Researcher: The target is a glutaredoxin domain-containing protein from Mesangiospermae: MGMAQSSSSSSPPSDSKPGEEPSKPAMALNEAKEIVASFSVVVFSKTYCPFCARVKQLLAQLGASYKAVELDVESDGSELQSALANWTGQKTVPSVFIKGKHIGGCDDTIAMHKGGNLVPLLTEAGAIATPSL

The starting minibinder is: SEEIRALREHLERVKAFYREFKSREPSVNPAEYRAYRREFFRLGRMSIEASKPLLDVPSPEVARLLAELAETMDKIKETLKRVKRRLEAEAAAQ

Predicted complex (target, then binder):
């Protein structure tokens, strides 16, 4: 669990007092970091977002395993999206992480693929089961 | 182009749906909520299909249309969430 120094400024300040529950922004940040650490590839997404569908299509065409987190379905999706924005600087979906590292959005992911860097990164992350042939 | 015109027409349909749904938000009952939710998913699928031929290297105008579409779909989803929470609270108070 990573503790970001600069949490969201649009929520009540976090308080570190022993025995108090974490604030909703701090809980969302912890959740986002746990998800990103738990899967080789994470796509924070919305089910109706065309750019999100494009990234998922690319990953599927490459045979990559990925975890999609549908922020429009998650009960805390707005808090997660705000936490991701504060953590990464990206306010939009899709927001792609590979082996814990923030790759960026749809255009960043496609550019990495066209540059020949996406498949090696996915392979290194273990998201592509086996390069063959 | 025909693909951009189709995207604009779809965006106008989504905006019209949002205006109507939002105007009804305080009075939506459970059956109407389910109908609005079904239409939201249908519009989402149509958004993906209408956008698909335009996603590879979108012009600035296409990018603006897609952003507005995403924003409007976000507003519809937030409206669905508010209605659902209200209806659940009303049911629990019985």
């Amino acid at each position: 669990m990573g503790m970001a120094q600069s949490s969201s400024s649009s929520s009540p300040p976090s308080d570190s007092k022993p025995g108090e529950e974490p604030s909703k922004p701090a809980m969302a940040l912890n959740e986002a970091k746990e998800i990103v650490a738990s899967f080789s590839v994470v796509v924070f997404s919305k089910t109706y977002c065309p750019f999100c569908a494009r990234v998922k299509q690319l990953l599927a065409q490459l045979g990559a395993s990925y975890k999609a987190v549908e922020l429009d379905v998650e009960s805390d999706g707005s808090e997660l999206q705000s936490a991701l924005a504060n953590w990464t600087g990206q306010k939009t979906v899709p927001s792609v992480f590979i082996k814990g590292k923030h790759i960026g959005g749809c255009d960043d992911t496609i550019a990495m693929h066209k540059g020949g860097n996406l498949v090696p990164l996915l392979t290194e992350a273990g998201a592509i089961a086996t390069p063959s042939l | 182009s025909e693909e951009i015109r189709a995207l604009r027409e779809h965006l106008e349909r989504v905006k019209a749906f949002y205006r109507e749904f939002k105007s009804r938000e305080p009075s939506v009952n459970p059956a109407e909520y389910r109908a609005y939710r079904r239409e939201f998913f249908r519009l989402g699928r149509m958004s993906i299909e209408a956008s698909k031929p335009l996603l590879d290297v979108p012009s600035p105008e296409v990018a603006r249309l897609l952003a507005e579409l995403a924003e409007t779909m976000d507003k519809i989803k937030e409206t669905l969430k508010r209605v659902k929470r209200r209806l659940e609270a009303e049911a629990a108070a019985q």

Modeller: All structures and effects on binding here are computed predictions, not measurements.

Researcher: Would the binder bind better or worse after F40->I/I48->K/D74->N?

Modeller: Far worse, by prediction. In the starting design, binder F40 rests against target Y48 and binder I48 against target A53, while binder D74 forms a salt bridge with target K46 and a hydrogen bond to Y48. The mutant has no reliable placement, and no single substitution can take the blame.

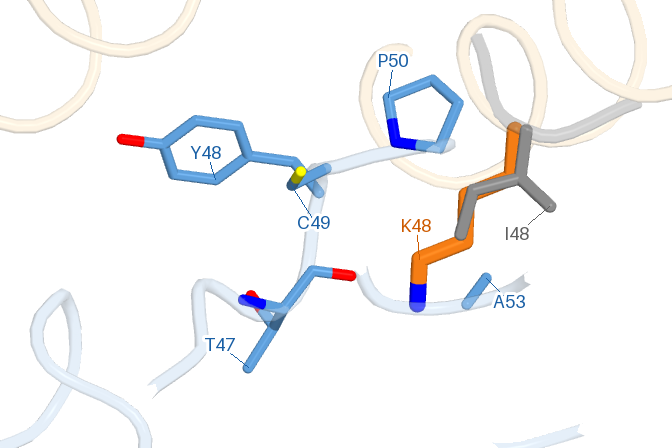
Binder I48->K overlaid on the earlier pose, with the old side chain gray, the new one orange, and target residues including Y48, P50 and A53 blue. In every panel, a dashed line is a polar contact in that particular model; some don't hold up in repeat predictions, and the text doesn't count them.

Researcher: I48->E on its own: good idea or bad idea for binding?

Modeller: Bad idea; predicted binding drops steeply. Binder I48, in helix 2, meets the methyl group of target A53, and with glutamate no convincing complex emerges. Burying a charge against that nonpolar spot is probably costly.

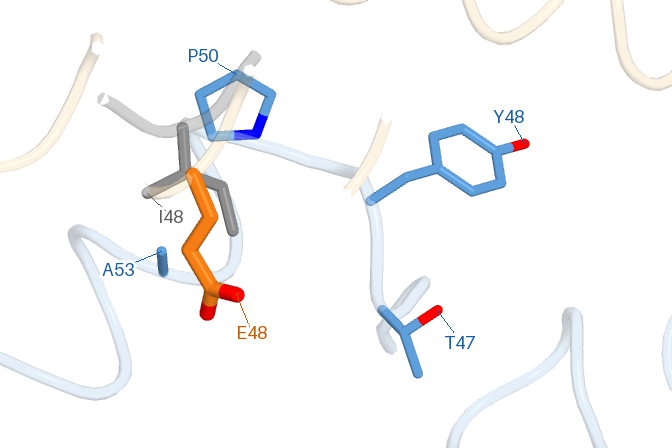
Binder I48->E beside target T47, Y48, P50 and A53.

Researcher: Should I prioritize G44->T when choosing which binders to make?

Modeller: No, deprioritize it; modelled binding falls. Binder G44, in helix 2, only grazes target Y48, whereas threonine packs against it. Binder K77 also gains contact with that ring but loses its hydrogen bond to the backbone of target D72. The added packing apparently does not repay the disturbance.

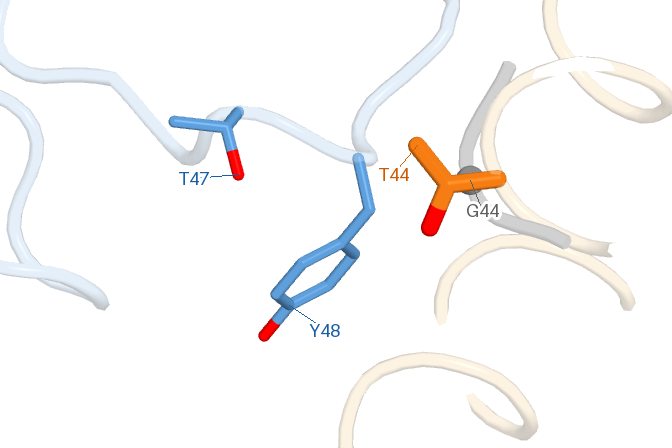
Binder G44->T beside target T47 and Y48.

Researcher: Would the S47->K mutant bind more weakly than the current lead, or more strongly?

Modeller: Much more weakly, the prediction says. Binder S47, in helix 2, lightly brushes target Y48 and P50. Lysine leaves the binder without a dependable pose, perhaps because a long, charged chain fits poorly beside those rings.

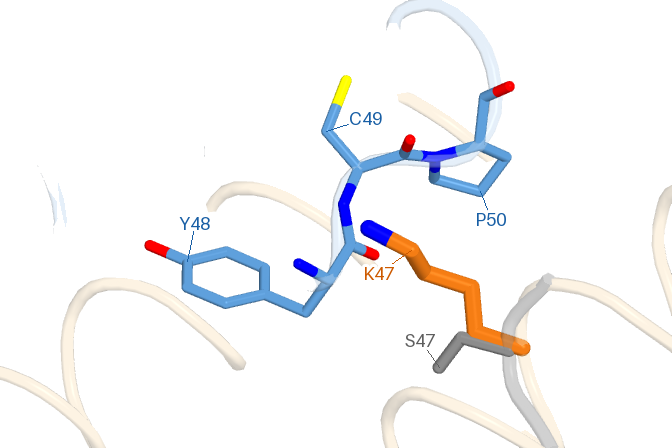
Binder S47->K overlaid on the earlier pose, near target Y48, C49 and P50.

Researcher: Is the D56->S mutant predicted to be the better binder here?

Modeller: No, predicted worse. Binder D56, in the loop after helix 2, forms a salt bridge with target R54. Serine is short and neutral and hardly reaches the arginine, so the lost charge pairing is the likely cause.

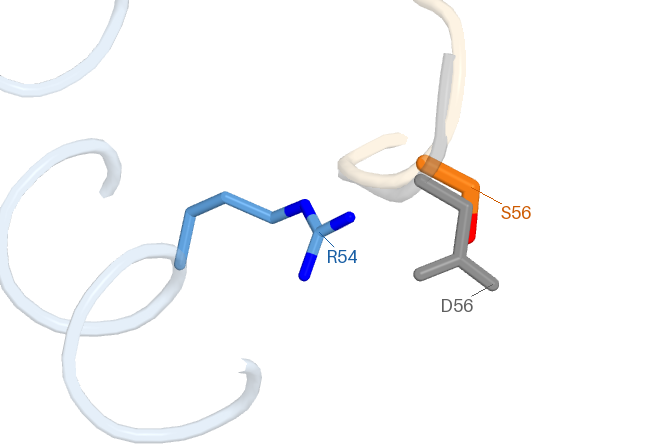
Binder D56->S beside target R54, with the old binder overlaid on the new pose.

Researcher: Would binding be better or worse after D74->I?

Modeller: Far worse, as modelled. From helix 3, binder D74 pairs with target K46 and hydrogen-bonds to target Y48. Isoleucine can do neither, and the mutant finds no clear docking position, suggesting that these polar contacts anchor the helix.

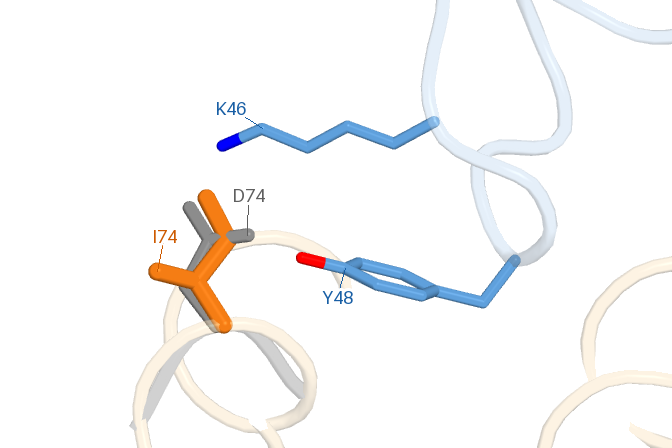
Binder D74->I overlaid on the earlier pose, near target K46 and Y48.

Researcher: D56->Q: good idea or bad idea?

Modeller: Bad idea; computed binding drops. The salt bridge to target R54 gives way to a glancing contact. The binder shifts and its L66 picks up target P50, without making up the difference. Both serine and glutamine fall short here, which points to a need for negative charge beyond mere polarity.

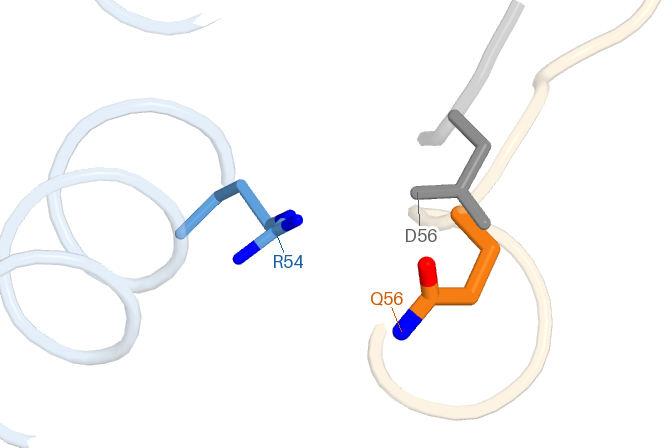
Binder D56->Q beside target R54.

Researcher: Should I prioritize L55->K?

Modeller: No; expected binding falls sharply. Binder L55, at the end of helix 2, covers target P50 and F51. With lysine there is no trustworthy pose, plausibly because its charged tip is a poor partner for that hydrophobic patch.

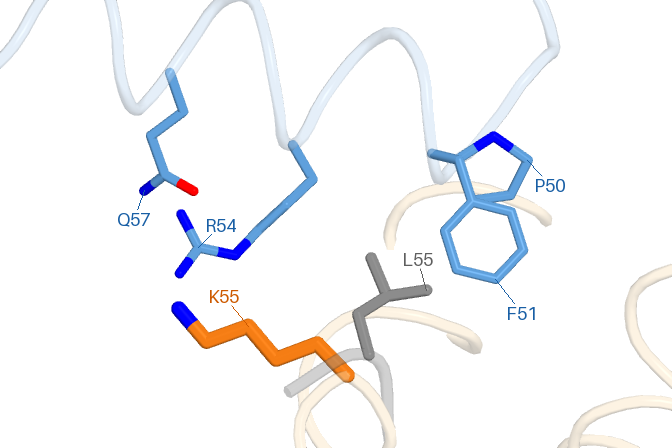
Binder L55->K overlaid on the earlier pose, near target P50, F51, R54 and Q57.

Researcher: Would G44->W/S51->W/R85->I make binding weaker than the current lead's, or stronger?

Modeller: Much weaker, by prediction. Binder G44 skims target Y48 and binder S51 sits against target P50, while binder R85, in helix 3, makes no lasting target contact. The mutant cannot be placed reliably. Two tryptophans may crowd the face of helix 2, though the three effects cannot be separated.

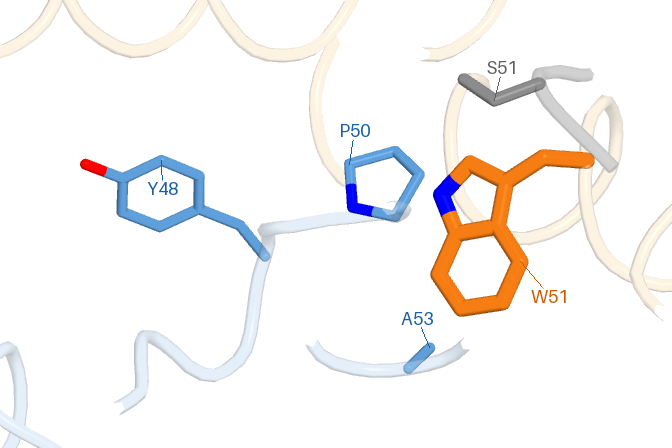
Binder S51->W beside target Y48, P50 and A53.

Researcher: Is the A70->W mutant predicted to bind better?

Modeller: No, predicted far worse. Binder A70, in helix 3, lies just within reach of target Y48. Tryptophan yields no well-defined complex, so there is probably too little room for its large ring.

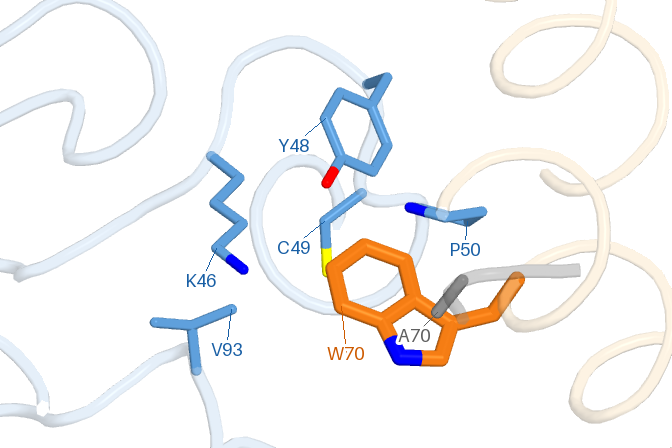
Binder A70->W among target K46, Y48, C49, P50 and V93.

Researcher: Would the binder do better or worse after P58->I?

Modeller: Far better in predicted binding, and this mutant becomes the current lead. Binder P58, in the loop, has no consistent target contact, but isoleucine lies against target R54. Binder L55 trades target P50 and F51 for A53 and a hydrogen bond from its own backbone to R54, while binder L66 gains target P50. Isoleucine may suit the arginine's nonpolar stem, and removing proline may also let the loop settle.

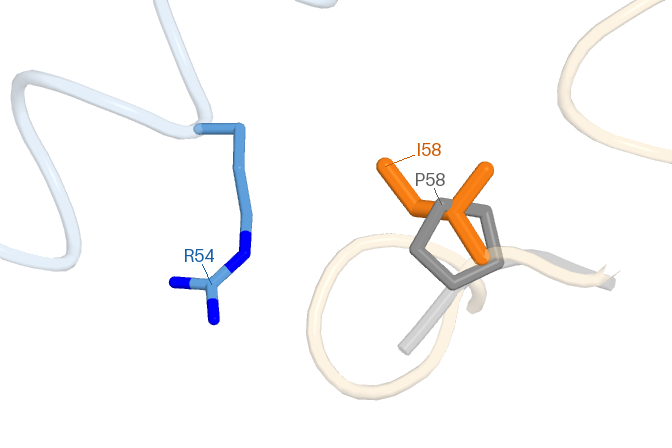
Binder P58->I beside target R54, with the old binder overlaid on the new pose.

Researcher: L55->R/M73->Q/K77->R on top of that: good idea or bad idea?

Modeller: Bad idea; predicted binding drops heavily. In the current lead, binder L55 contacts target A53 and R54, binder M73 leans on target Y48, and binder K77 hydrogen-bonds to the backbone of target D72. No credible pose remains. Repulsion from target R54 and poorer packing on Y48 could both contribute.

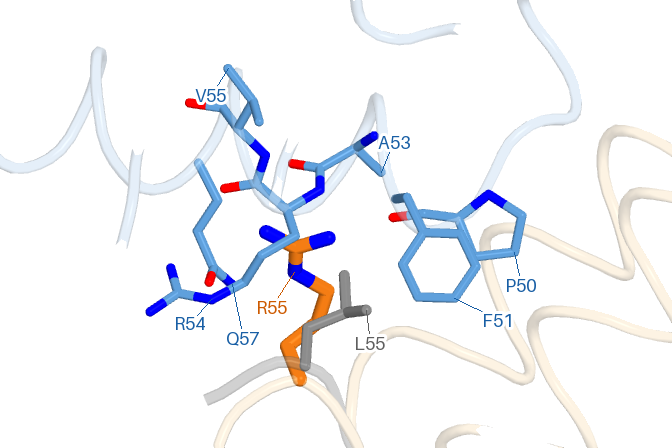
Binder L55->R overlaid on the earlier pose, near target residues including P50, F51, A53 and R54.

Researcher: Should F40->Y be a priority to make?

Modeller: No; modelled binding falls a long way. Either ring at this helix 2 position contacts target Y48, although binder D74 loses its packing against that residue in the mutant. The contacts do not explain so large a penalty for one hydroxyl.

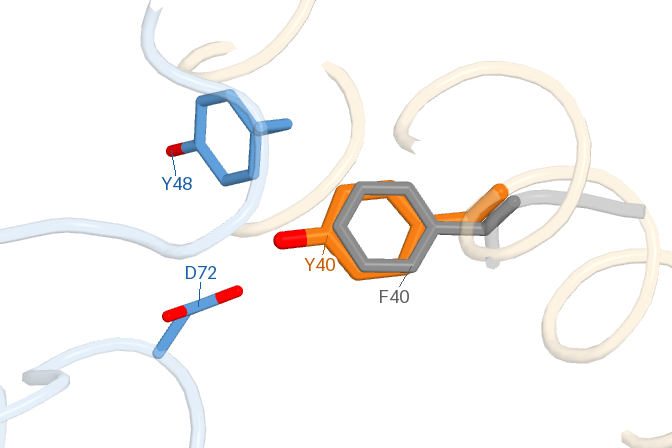
Binder F40->Y beside target Y48 and D72.

Researcher: Would the S51->G/K52->I/K77->A mutant bind more weakly than the current lead, or more strongly?

Modeller: More strongly, as computed, so these substitutions join P58->I in the current lead. Binder position 51 largely lets go of target P50, and I52 packs there where lysine made no steady contact. Binder A77 still touches target D72, without the hydrogen bond. The pose shifts: binder F40 moves from target Y48 to D72, binder F41 gains target T47 and V73, and binder L55 loses target A53 and its hydrogen bond to R54. The new hydrophobic packing may explain the gain, but the credit belongs to the set.

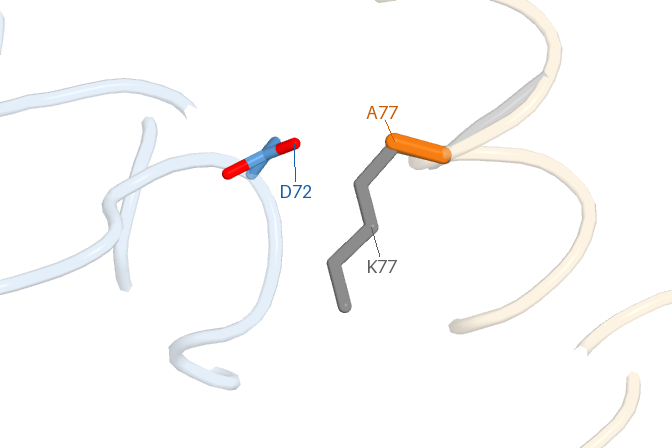
Binder K77->A beside target D72, with the old binder overlaid on the new pose.

Researcher: Is F41->R/G51->A/S59->E predicted to give the better binder?

Modeller: No, predicted worse. Binder R41 gives up phenylalanine's contacts with target T47 and V73. Binder A51 meets target P50 while binder I52 loses it, and target Y48 loses packing from binder S47 and a hydrogen bond from the backbone of binder A70. Loop position 59 of the binder has no steady contact either way. The losses probably outweigh alanine's new contact.

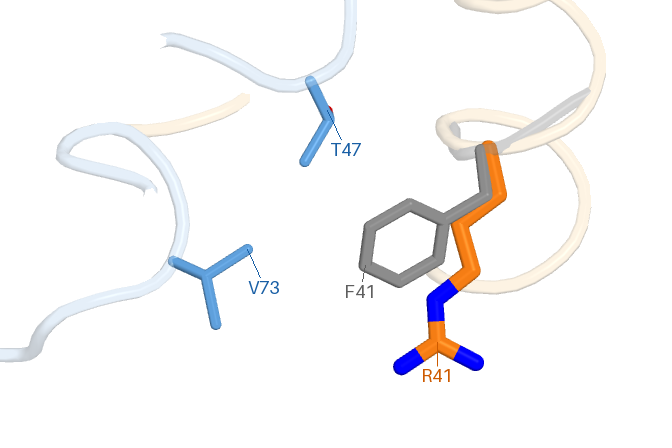
Binder F41->R beside target T47 and V73.

Researcher: Would binding be better or worse after I52->Q/L55->W/A77->K?

Modeller: Far worse, by prediction. Binder position 52 leaves target P50, and position 55 leaves P50 and F51 to lie on target A53, R54 and Q57. In the shifted pose, binder K77 regains its hydrogen bond to target D72 and binder K81 makes one to target S78. However, binder F40 returns to target Y48, and binder F41 loses target T47 and V73. The polar gains seem unable to replace the hydrophobic packing.

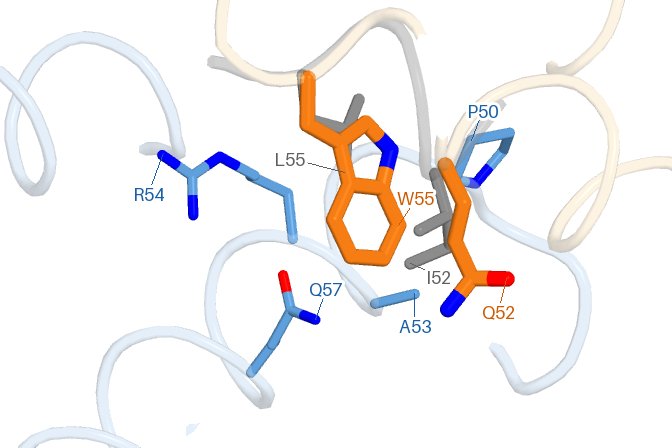
Binder L55->W and I52->Q near target P50, A53, R54 and Q57, with the old binder overlaid on the new pose.

Researcher: I48->N/L66->V/A77->V: good idea or bad idea?

Modeller: Bad idea; expected binding drops greatly. Binder N48 keeps target A53 but exchanges packing on Y48 for hydrogen bonds to the backbone of target T47 and C49. The valines still touch target F51 and D72, respectively. Target R54, though, loses both its contact with binder L55 and its salt bridge with binder D56. Those losses may matter most, but cannot be traced to one substitution.

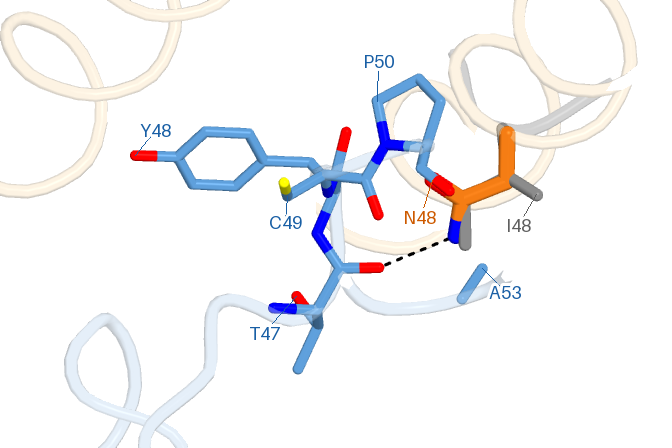
Binder I48->N beside target T47, Y48, C49, P50 and A53.

Researcher: Which design ranks best overall?

Modeller: The one carrying S51->G/K52->I/P58->I/K77->A, which has a confidently modelled interface and is predicted to bind far better than the start: SEEIRALREHLERVKAFYREFKSREPSVNPAEYRAYRREFFRLGRMSIEAGIPLLDVISPEVARLLAELAETMDKIAETLKRVKRRLEAEAAAQ

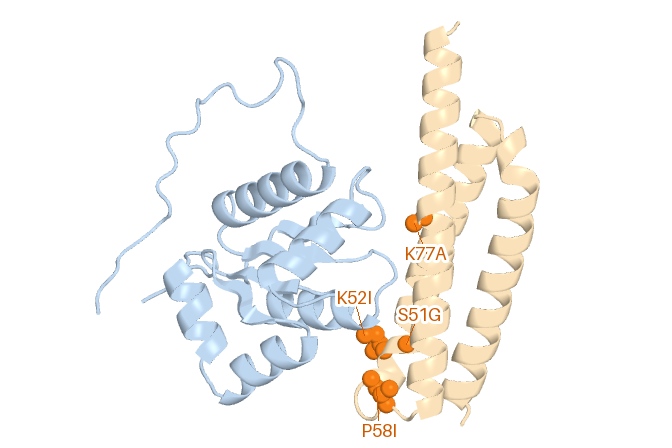
The final complex, with the target pale blue, the binder pale orange, and side chains that differ from the start as orange spheres.

Researcher: What does this target want from a binder?

Modeller: The predictions favor a close, mostly nonpolar fit around target Y48, supplied by binder S47, I48, A70 and M73. They also favor aliphatic side chains at binder positions 52, 55, 58 and 66 over the target's P50 and F51 patch, with binder F40 against target D72 and binder F41 against target T47 and V73. Two acidic residues complete the core: binder D74 for target K46 and Y48, and binder D56 for target R54. Small residues at binder positions 51 and 77 are supported only in combination with I52.

The predictions argue against charges at binder positions 48 and 55, added bulk at 44, 47 and 70, tyrosine at 40, and neutral replacements for either aspartate. They favor keeping the hydrophobic packing and both salt bridges over adding hydrogen bonds at their expense.